A two-helix minibinder for a putative pre-16S rRNA nuclease

The starting design is a 63-residue minibinder whose two helices lie across a putative pre-16S rRNA nuclease from Gammaproteobacteria. Nothing here is measured in a laboratory: the structures are predicted, and each effect is judged from the computed interface.

Target sequence: MNMTIGAGWRTLLGFDYGTRRVGVAAGQTVTSSASPLTVLNNPASVDFWQQLDKLVAEWRPDGFIVGMPLHADGSVGRIAQAAAAFAGELTARYGLQVISVDERLTSWEADQLARDLPAARRDAVAASLILMTYLEGRSA

Starting binder sequence: DLKEEFKELQKEYFRKMKELPKENKGASEEELEKKFDKLDKEYMKKLIKLFKEIEEEEERQNQ

Folding the sequences together gives this model.
């Protein structure tokens, strides 16, 4: 790829990957804003990918952001390896570039706000925090 | 200001999400989940429209 990754992106989908659930959020680079969308279950299942196909078709994202759940010392554990594999599956299926974001960098204040929400919706808020980390780093 | 519109839409979404369980005491877990799904879909429609408006406004400013 000869292009700078993310140059010219407008609409993004962001992901908080987990083995049982994946939080999904949408981001907008013009306003540097992100919002939770939904939580999809069982990323190993065909149904998960079918639902994600519908979101991708509806949102027409320019690229993807995937949170990387590193250990506190920065080392890569099993969940971070699975998140990287998920990122590869996104590129393979949709032909779009993926940028990974270190989840240790998410805002504490936004995380506190998510605690008041139903547990079933917290993963989507986490995905929006991951997107905000990317958006904030983009403008830095 | 479209960024302010985004923030106001998001505030309203979070407010509705926090109030939904309180407005539906006695609902089963499945019934409540369906109501969250409906809220999410309604929000998603508004958000997609707003994203399109933001992109259109940027294009006008760049012409």
């Amino acid at each position: 790829m000869n292009m700078t990754i993310g140059a010219g992106w407008r609409t993004l989908l962001g992901f908080d990957y987990g083995t049982r659930r994946v939080g999904v959020a949408a981001g907008q680079t013009v306003t540097s804003s992100a919002s939770p969308l939904t939580v999809l279950n069982n990323p190993a299942s065909v149904d998960f990918w079918q639902q994600l196909d519908k979101l991708v078709a509806e949102w027409r994202p320019d690229g993807f952001i995937v949170g990387m759940p590193l250990h506190a010392d920065g080392s890569v554990g099993r969940i971070a390896q699975a998140a990287a594999a998920f990122a590869g599956e996104l590129t393979a299926r949709y032909g779009l570039q993926v940028i990974s974001v270190d989840e240790r960098l998410t805002s504490w204040e936004a995380d506190q706000l998510a605690r008041d929400l139903p547990a079933a919706r917290r993963d989507a808020v986490a995905a929006s925090l991951i997107l905000m980390t990317y958006l904030e780093g983009r403008s830095a | 200001d479209l960024k302010e519109e985004f923030k106001e839409l998001q505030k309203e979404y979070f407010r509705k999400m926090k109030e939904l369980p309180k407005e539906n005491k006695g609902a089963s877990e499945e019934e409540l989940e369906k109501k969250f799904d409906k809220l999410d879909k309604e929000y998603m429609k508004k958000l997609i429209k707003l994203f399109k408006e933001i992109e259109e406004e940027e294009e006008r400013q760049n012409q």

The binder's first helix follows the target from Thr31 to Pro36 and reaches the loop carrying Leu117 and Pro118. Its second helix begins with acidic residues facing the target's Arg121, lays hydrophobic side chains around the target's Trp59, and ends beside the target's Arg10. Each round alters the best design so far and is compared with it.

The first round makes p.Glu59Asp near the end of the binder's second helix, where Glu59 has no lasting contact with the target. After this replacement, the binder is predicted to bind tighter. Asp59 forms a salt bridge with the target's Arg10, and so now does the binder's Glu55. The shorter side chain probably holds its negative charge in a better place for the arginine. Asp59 is carried forward.

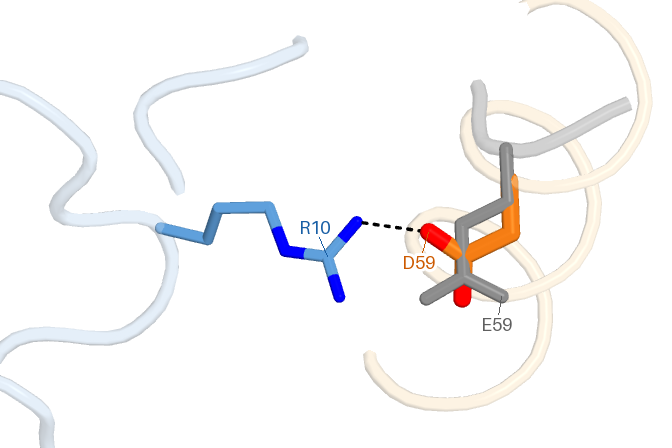
Close-up of p.Glu59Asp beside the target's Arg10, with the old side chain gray, the new one orange and target residues blue. In every panel, a dashed line is a polar contact in that particular model; the text counts only contacts that most of the models share.

The second round tries p.Leu47Val in the middle of that helix, where leucine rests on the target's Trp59. According to the structural model, the replacement greatly decreases predicted binding. Val47 touches the target's Trp59 and Ser35, but the binder's Phe51 loses contact with the target's Thr11. Valine is shorter, branches close to the backbone and suits helices less well, so it may unsettle the neighboring packing. Leu47 stays.

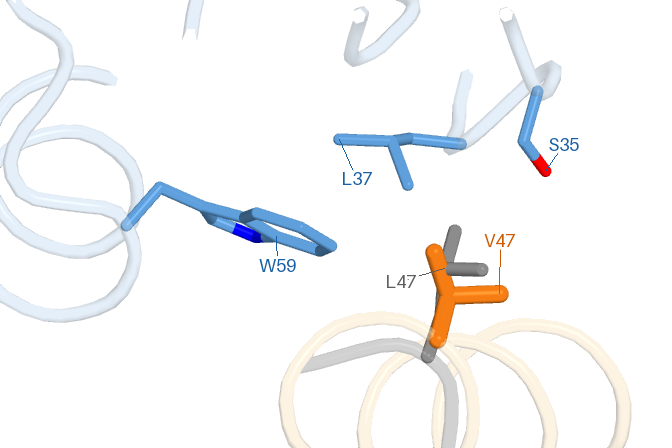
The p.Leu47Val replacement with the target's Ser35, Leu37 and Trp59.

Round three brings p.Phe6Met to the first helix, where the phenyl ring lies along the target's Ser33, Ala34 and Ser35. Placed in the best design so far, it shifts predicted binding unfavorably. Met6 only grazes the target's Thr31 and Ser33, and the binder's Lys3 loses its hydrogen bond to the Thr31 backbone. A flexible chain seems to cover this stretch less well than a flat ring, and Phe6 is retained.

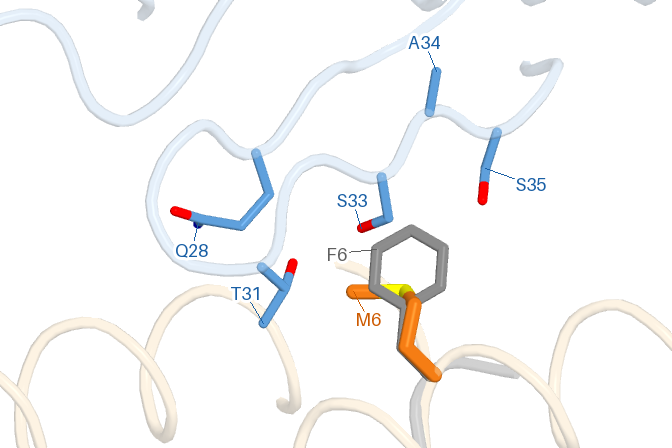
The p.Phe6Met replacement beside the target's Thr31, Ser33, Ala34 and Ser35.

Round four returns to the leucine against the target's Trp59 with p.Leu47His. After this change, the binder is expected to bind much more loosely. His47 touches Trp59 and hydrogen-bonds to the target's Ser35, while the binder's Tyr43 loses its hold on that serine and Lys3 loses its backbone hydrogen bond. Added packing by the binder's Pro21 and Asp40 does not compensate. Taken with valine, this suggests that the site needs both leucine's shape and its nonpolar character. The replacement is dropped.

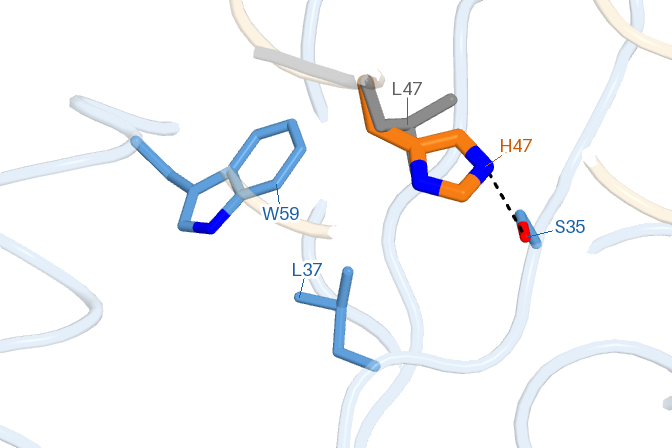
The p.Leu47His replacement with the target's Ser35, Leu37 and Trp59.

In round five, p.Gln10Tyr replaces a first-helix glutamine that hydrogen-bonds to the backbone of the target's Ala34. The model predicts a large decrease in binding. Tyr10 lies against the target's Ser35 and Pro36 without that bond, and the binder's Phe14 comes away from Pro36. The bulky ring apparently gives up a well-placed polar contact and crowds a neighbor. Gln10 remains.

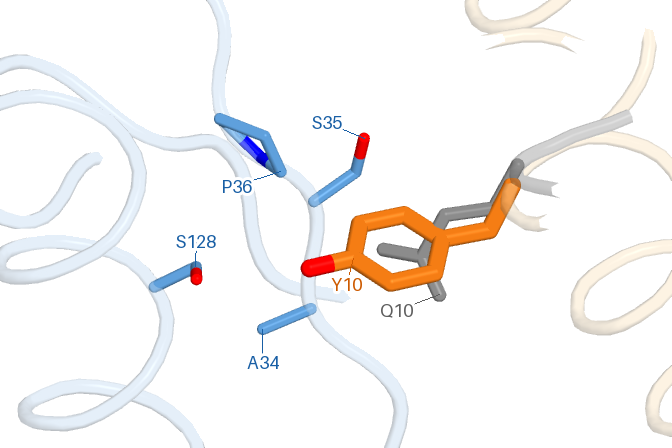
The p.Gln10Tyr replacement near the target's Ala34, Ser35 and Pro36.

Round six combines p.Phe6Leu with p.Phe36Ile. The first ring covers the target's Ser33 to Ser35, and the second, early in the second helix, meets the target's Pro118 and Arg121. Together the replacements shift predicted binding unfavorably, and neither is kept. Ile36 preserves the old contacts, but Leu6 reaches only the target's Thr31. The binder's Gln10 and Pro21 gain contacts, while Lys3 loses its hydrogen bond and Asp37 its salt bridge. The resemblance to methionine points toward position 6, although the two effects cannot be separated.

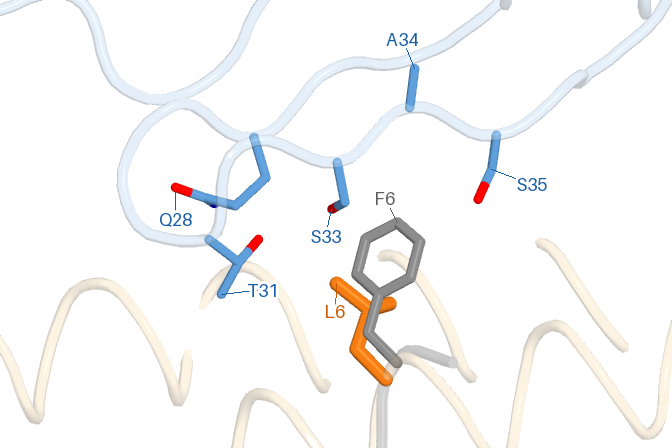
The p.Phe6Leu replacement beside the target's Thr31, Ser33, Ala34 and Ser35.

Round seven tests p.Glu55Ala, late in the second helix. This glutamate lies against the target's Arg10, pairs with its charge and hydrogen-bonds to the target's Thr11. With alanine, the binder is predicted to bind far more loosely. Only a backbone hydrogen bond to Arg10 survives at this position. The binder's Glu58 also loses its salt bridge to Arg10, and Phe51 its contact with Thr11, so Glu55 probably organizes this whole corner. It is retained.

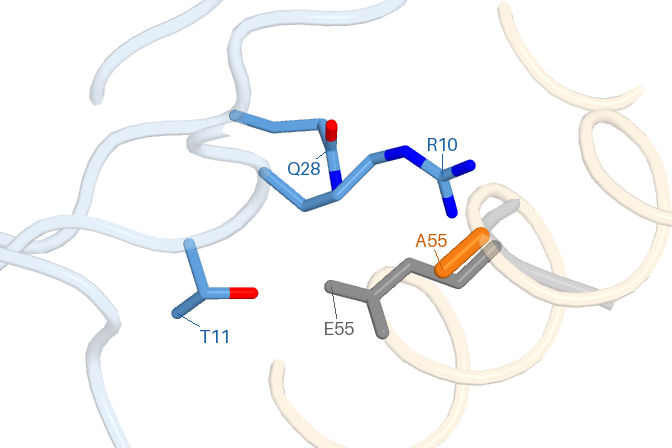
The p.Glu55Ala replacement with the target's Arg10, Thr11 and Gln28.

Round eight pairs p.Phe36Leu, at the ring touching the target's Pro118 and Arg121, with p.Ile48Leu, at a second-helix residue against the target's Glu58 and Trp59. According to the model, the pair increases computed binding. Both leucines keep their predecessors' partners, and the binder's Glu55 now sits near the like charge of the target's Asp62, so the contacts do not explain the gain. Leucine's preference for helices may help, but neither replacement can be credited alone. Both are carried forward.

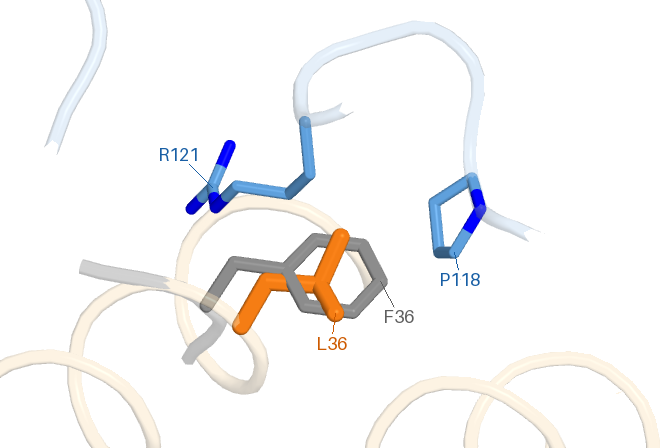
The p.Phe36Leu replacement against the target's Pro118 and Arg121.

Round nine applies p.Glu55Thr to the glutamate that engages the target's Arg10 and Thr11. In the best design so far, it moves predicted binding in the unfavorable direction. Thr55 still touches Arg10 and avoids the like charge of the target's Asp62, but it forms neither the salt bridge nor the hydrogen bonds. Like alanine, it presumably lacks the necessary reach and charge. Glu55 stays.

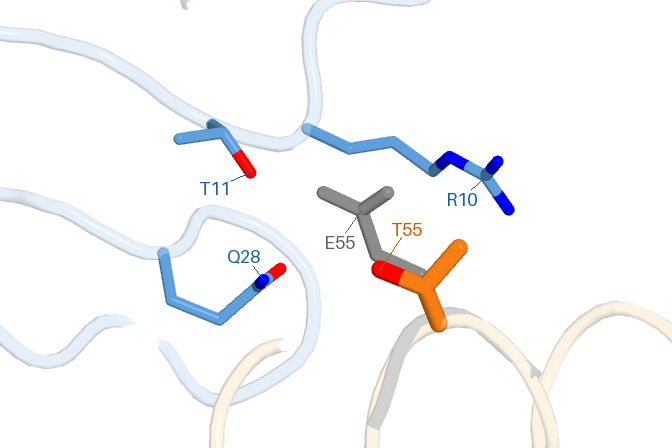
The p.Glu55Thr replacement with the target's Arg10, Thr11 and Gln28.

In round ten, p.Asp37Glu lengthens a second-helix residue that forms a salt bridge with the target's Arg121. Afterward, the binder is expected to bind about as before. Glu37 only brushes the arginine, which suggests that this bridge is dispensable, perhaps because the binder's Glu33 and Asp40 also face it. The replacement is not adopted.

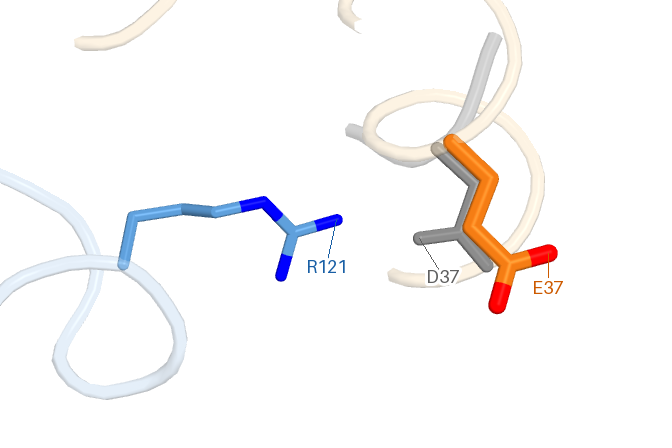
The p.Asp37Glu replacement near the target's Arg121.

Round eleven joins p.Phe51Lys and p.Asp59Asn in the second helix. Phe51 nestles among the target's Thr11, Ala26, Gly27, Gln28 and Trp59, while Asp59 pairs with the target's Arg10. The model predicts a steep decrease in binding. It cannot place the binder with confidence, so no new contacts can be described. Putting a charge where the ring packed is plausibly costly, but neutralizing Asp59 may contribute too. Both replacements are discarded.

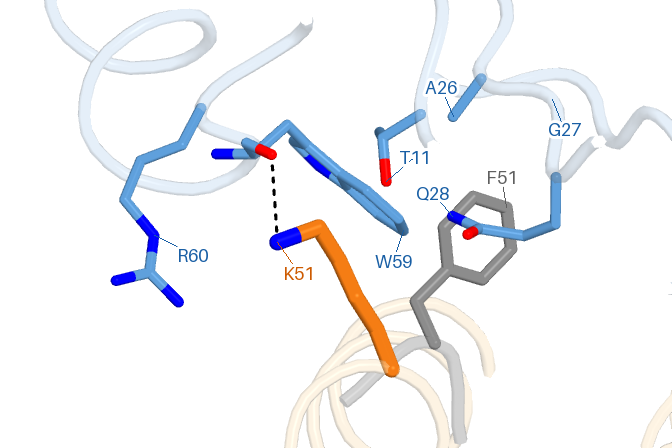
The p.Phe51Lys replacement with the target's Thr11, Ala26, Gly27, Gln28 and Trp59.

Round twelve makes p.Gln10Ser at the glutamine bonded to the backbone of the target's Ala34. Introduced into the best design so far, it shifts predicted binding unfavorably. Ser10 makes no persistent contact with the target. Since a larger and a smaller side chain both lose the bond, glutamine's length and amide group appear well matched to the gap. Gln10 is kept.

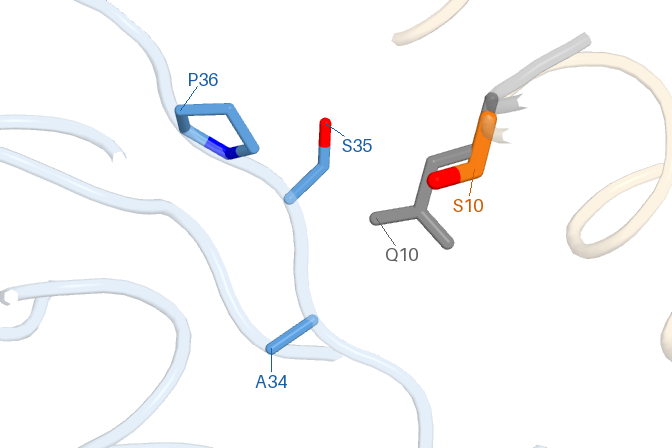
The p.Gln10Ser replacement near the target's Ala34, Ser35 and Pro36.

Round thirteen combines p.Glu33Asn, at a second-helix glutamate paired with the target's Arg121, and p.Glu55Thr, at the one holding the target's Arg10 and Thr11. After these replacements, the binder is predicted to bind more loosely. Asn33 skims the target's Ala120 and Arg121, and Thr55 keeps packing and a backbone hydrogen bond with Arg10. Both salt bridges are gone, as is the hydrogen bond from the binder's Lys3. Threonine alone is already unfavorable, so the cost of Asn33 is uncertain. Neither is adopted.

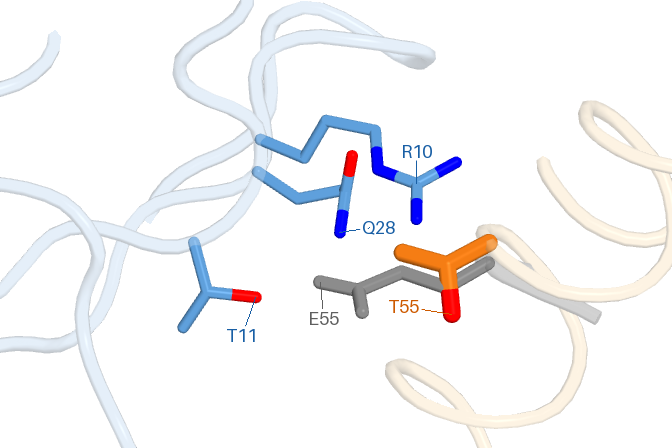
The p.Glu55Thr replacement, made together with p.Glu33Asn, beside the target's Arg10, Thr11 and Gln28.

Round fourteen introduces p.Pro21Gly late in the first helix, where proline has come to rest on the target's Pro118. According to the model, this increases predicted binding. Gly21 hardly meets Pro118. The binder's Asp40 gains a hydrogen bond to the target's Thr38 but packs less against the target's Arg121, Asp37 loses its salt bridge, and Leu47 leaves the target's Ser35. Removing a rigid proline may let the helices settle differently, though the contacts give no clear explanation. Gly21 is carried forward.

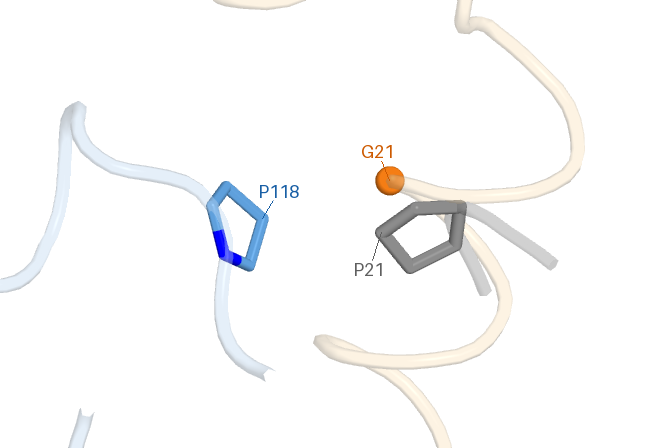
The p.Pro21Gly replacement beside the target's Pro118.

Round fifteen makes p.Phe51Asn and p.Glu58Ala. The ring sits between the target's strands and its Trp59, and the binder's Glu58 pairs with the target's Arg10 and touches Val30. In the best design so far, the pair shifts predicted binding sharply for the worse. Asn51 hydrogen-bonds to the target's Thr11 and Gln28 and touches Trp59, but leaves Ala26 and Gly27. Ala58 keeps only Val30, and the binder's Glu55 also loses its bridge to Arg10. Ring packing and charge pairing probably both suffer, and the pair is dropped.

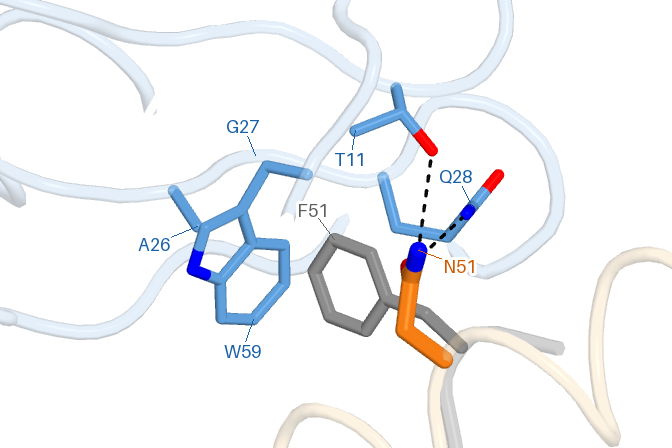
The p.Phe51Asn replacement, made together with p.Glu58Ala, among the target's Thr11, Ala26, Gly27, Gln28 and Trp59.

In round sixteen, p.Lys25Arg alters the loop between the binder's helices, where lysine has no regular contact with the target. After the replacement, the binder is predicted to bind much as it did. Arg25 also stays clear of the target, although the binder's Leu48 loses contact with the target's Glu58. Exchanging positive residues away from the interface would be expected to matter little. Lys25 remains.

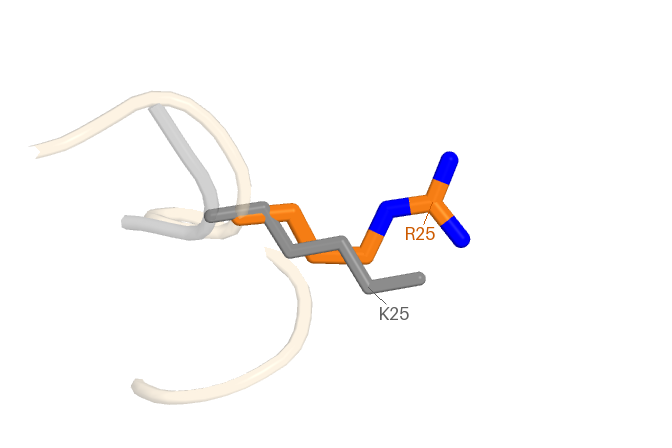
The p.Lys25Arg replacement, with no target residue close enough to be drawn.

Round seventeen tries p.Phe51Asn alone, replacing the ring that contacts the target's Thr11, Ala26 to Gln28, and Trp59. The model predicts decreased binding. Asn51 again bonds to Thr11 and Gln28 and touches Trp59, while the binder's Asp40 loses its bond to the target's Thr38. These polar contacts seem a poor exchange for the ring's broad packing. The loss is smaller than in round fifteen, which suggests that the binder's Glu58 also matters. Phe51 stays.

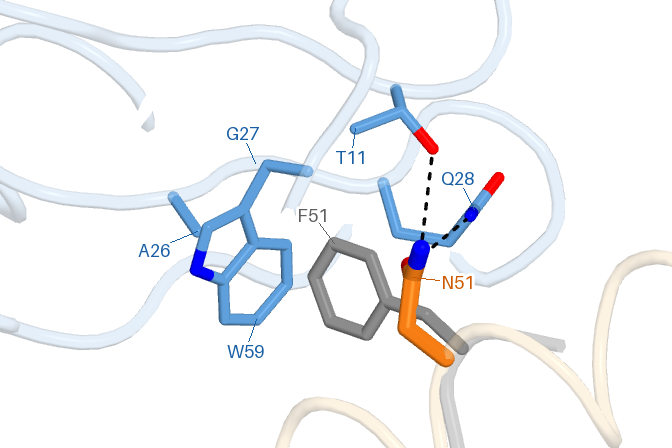
The p.Phe51Asn replacement among the target's Thr11, Ala26, Gly27, Gln28 and Trp59.

The best design overall comes from round fourteen and carries p.Pro21Gly, p.Phe36Leu, p.Ile48Leu and p.Glu59Asp. Its interface is modelled with confidence, and it is predicted to bind far better than the starting design.

Final binder sequence: DLKEEFKELQKEYFRKMKELGKENKGASEEELEKKLDKLDKEYMKKLLKLFKEIEEEEDRQNQ

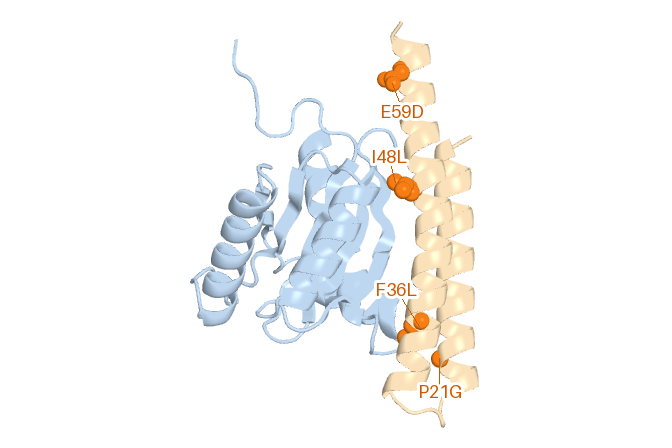
The whole final complex, with the target pale blue, the binder pale orange and the side chains that differ from the start as orange spheres.

Against this target, the predictions favor a hydrophobic center with well-placed polar contacts around it. At the center, the binder's Phe51 and Leu47 meet the target's Trp59, supported by Leu48 and the untested Met44. Along the target's Ser33 to Ser35, the predictions favor an aromatic ring at binder position 6 and a glutamine at position 10 that reaches the backbone. The target's Arg10 is best met by acidic residues: the binder's Glu55, Asp59 and probably Glu58.

Near the target's Pro118 and Arg121 there appears to be more freedom. The predictions favor glycine over proline at binder position 21, accept leucine at 36, and tolerate loss of the salt bridge at 37. They disfavor polar residues at binder positions 47 and 51, valine at 47, short neutral residues at 55, and trading Phe6 for an aliphatic chain or Gln10 for a much larger or smaller one, even when the newcomer makes contacts of its own.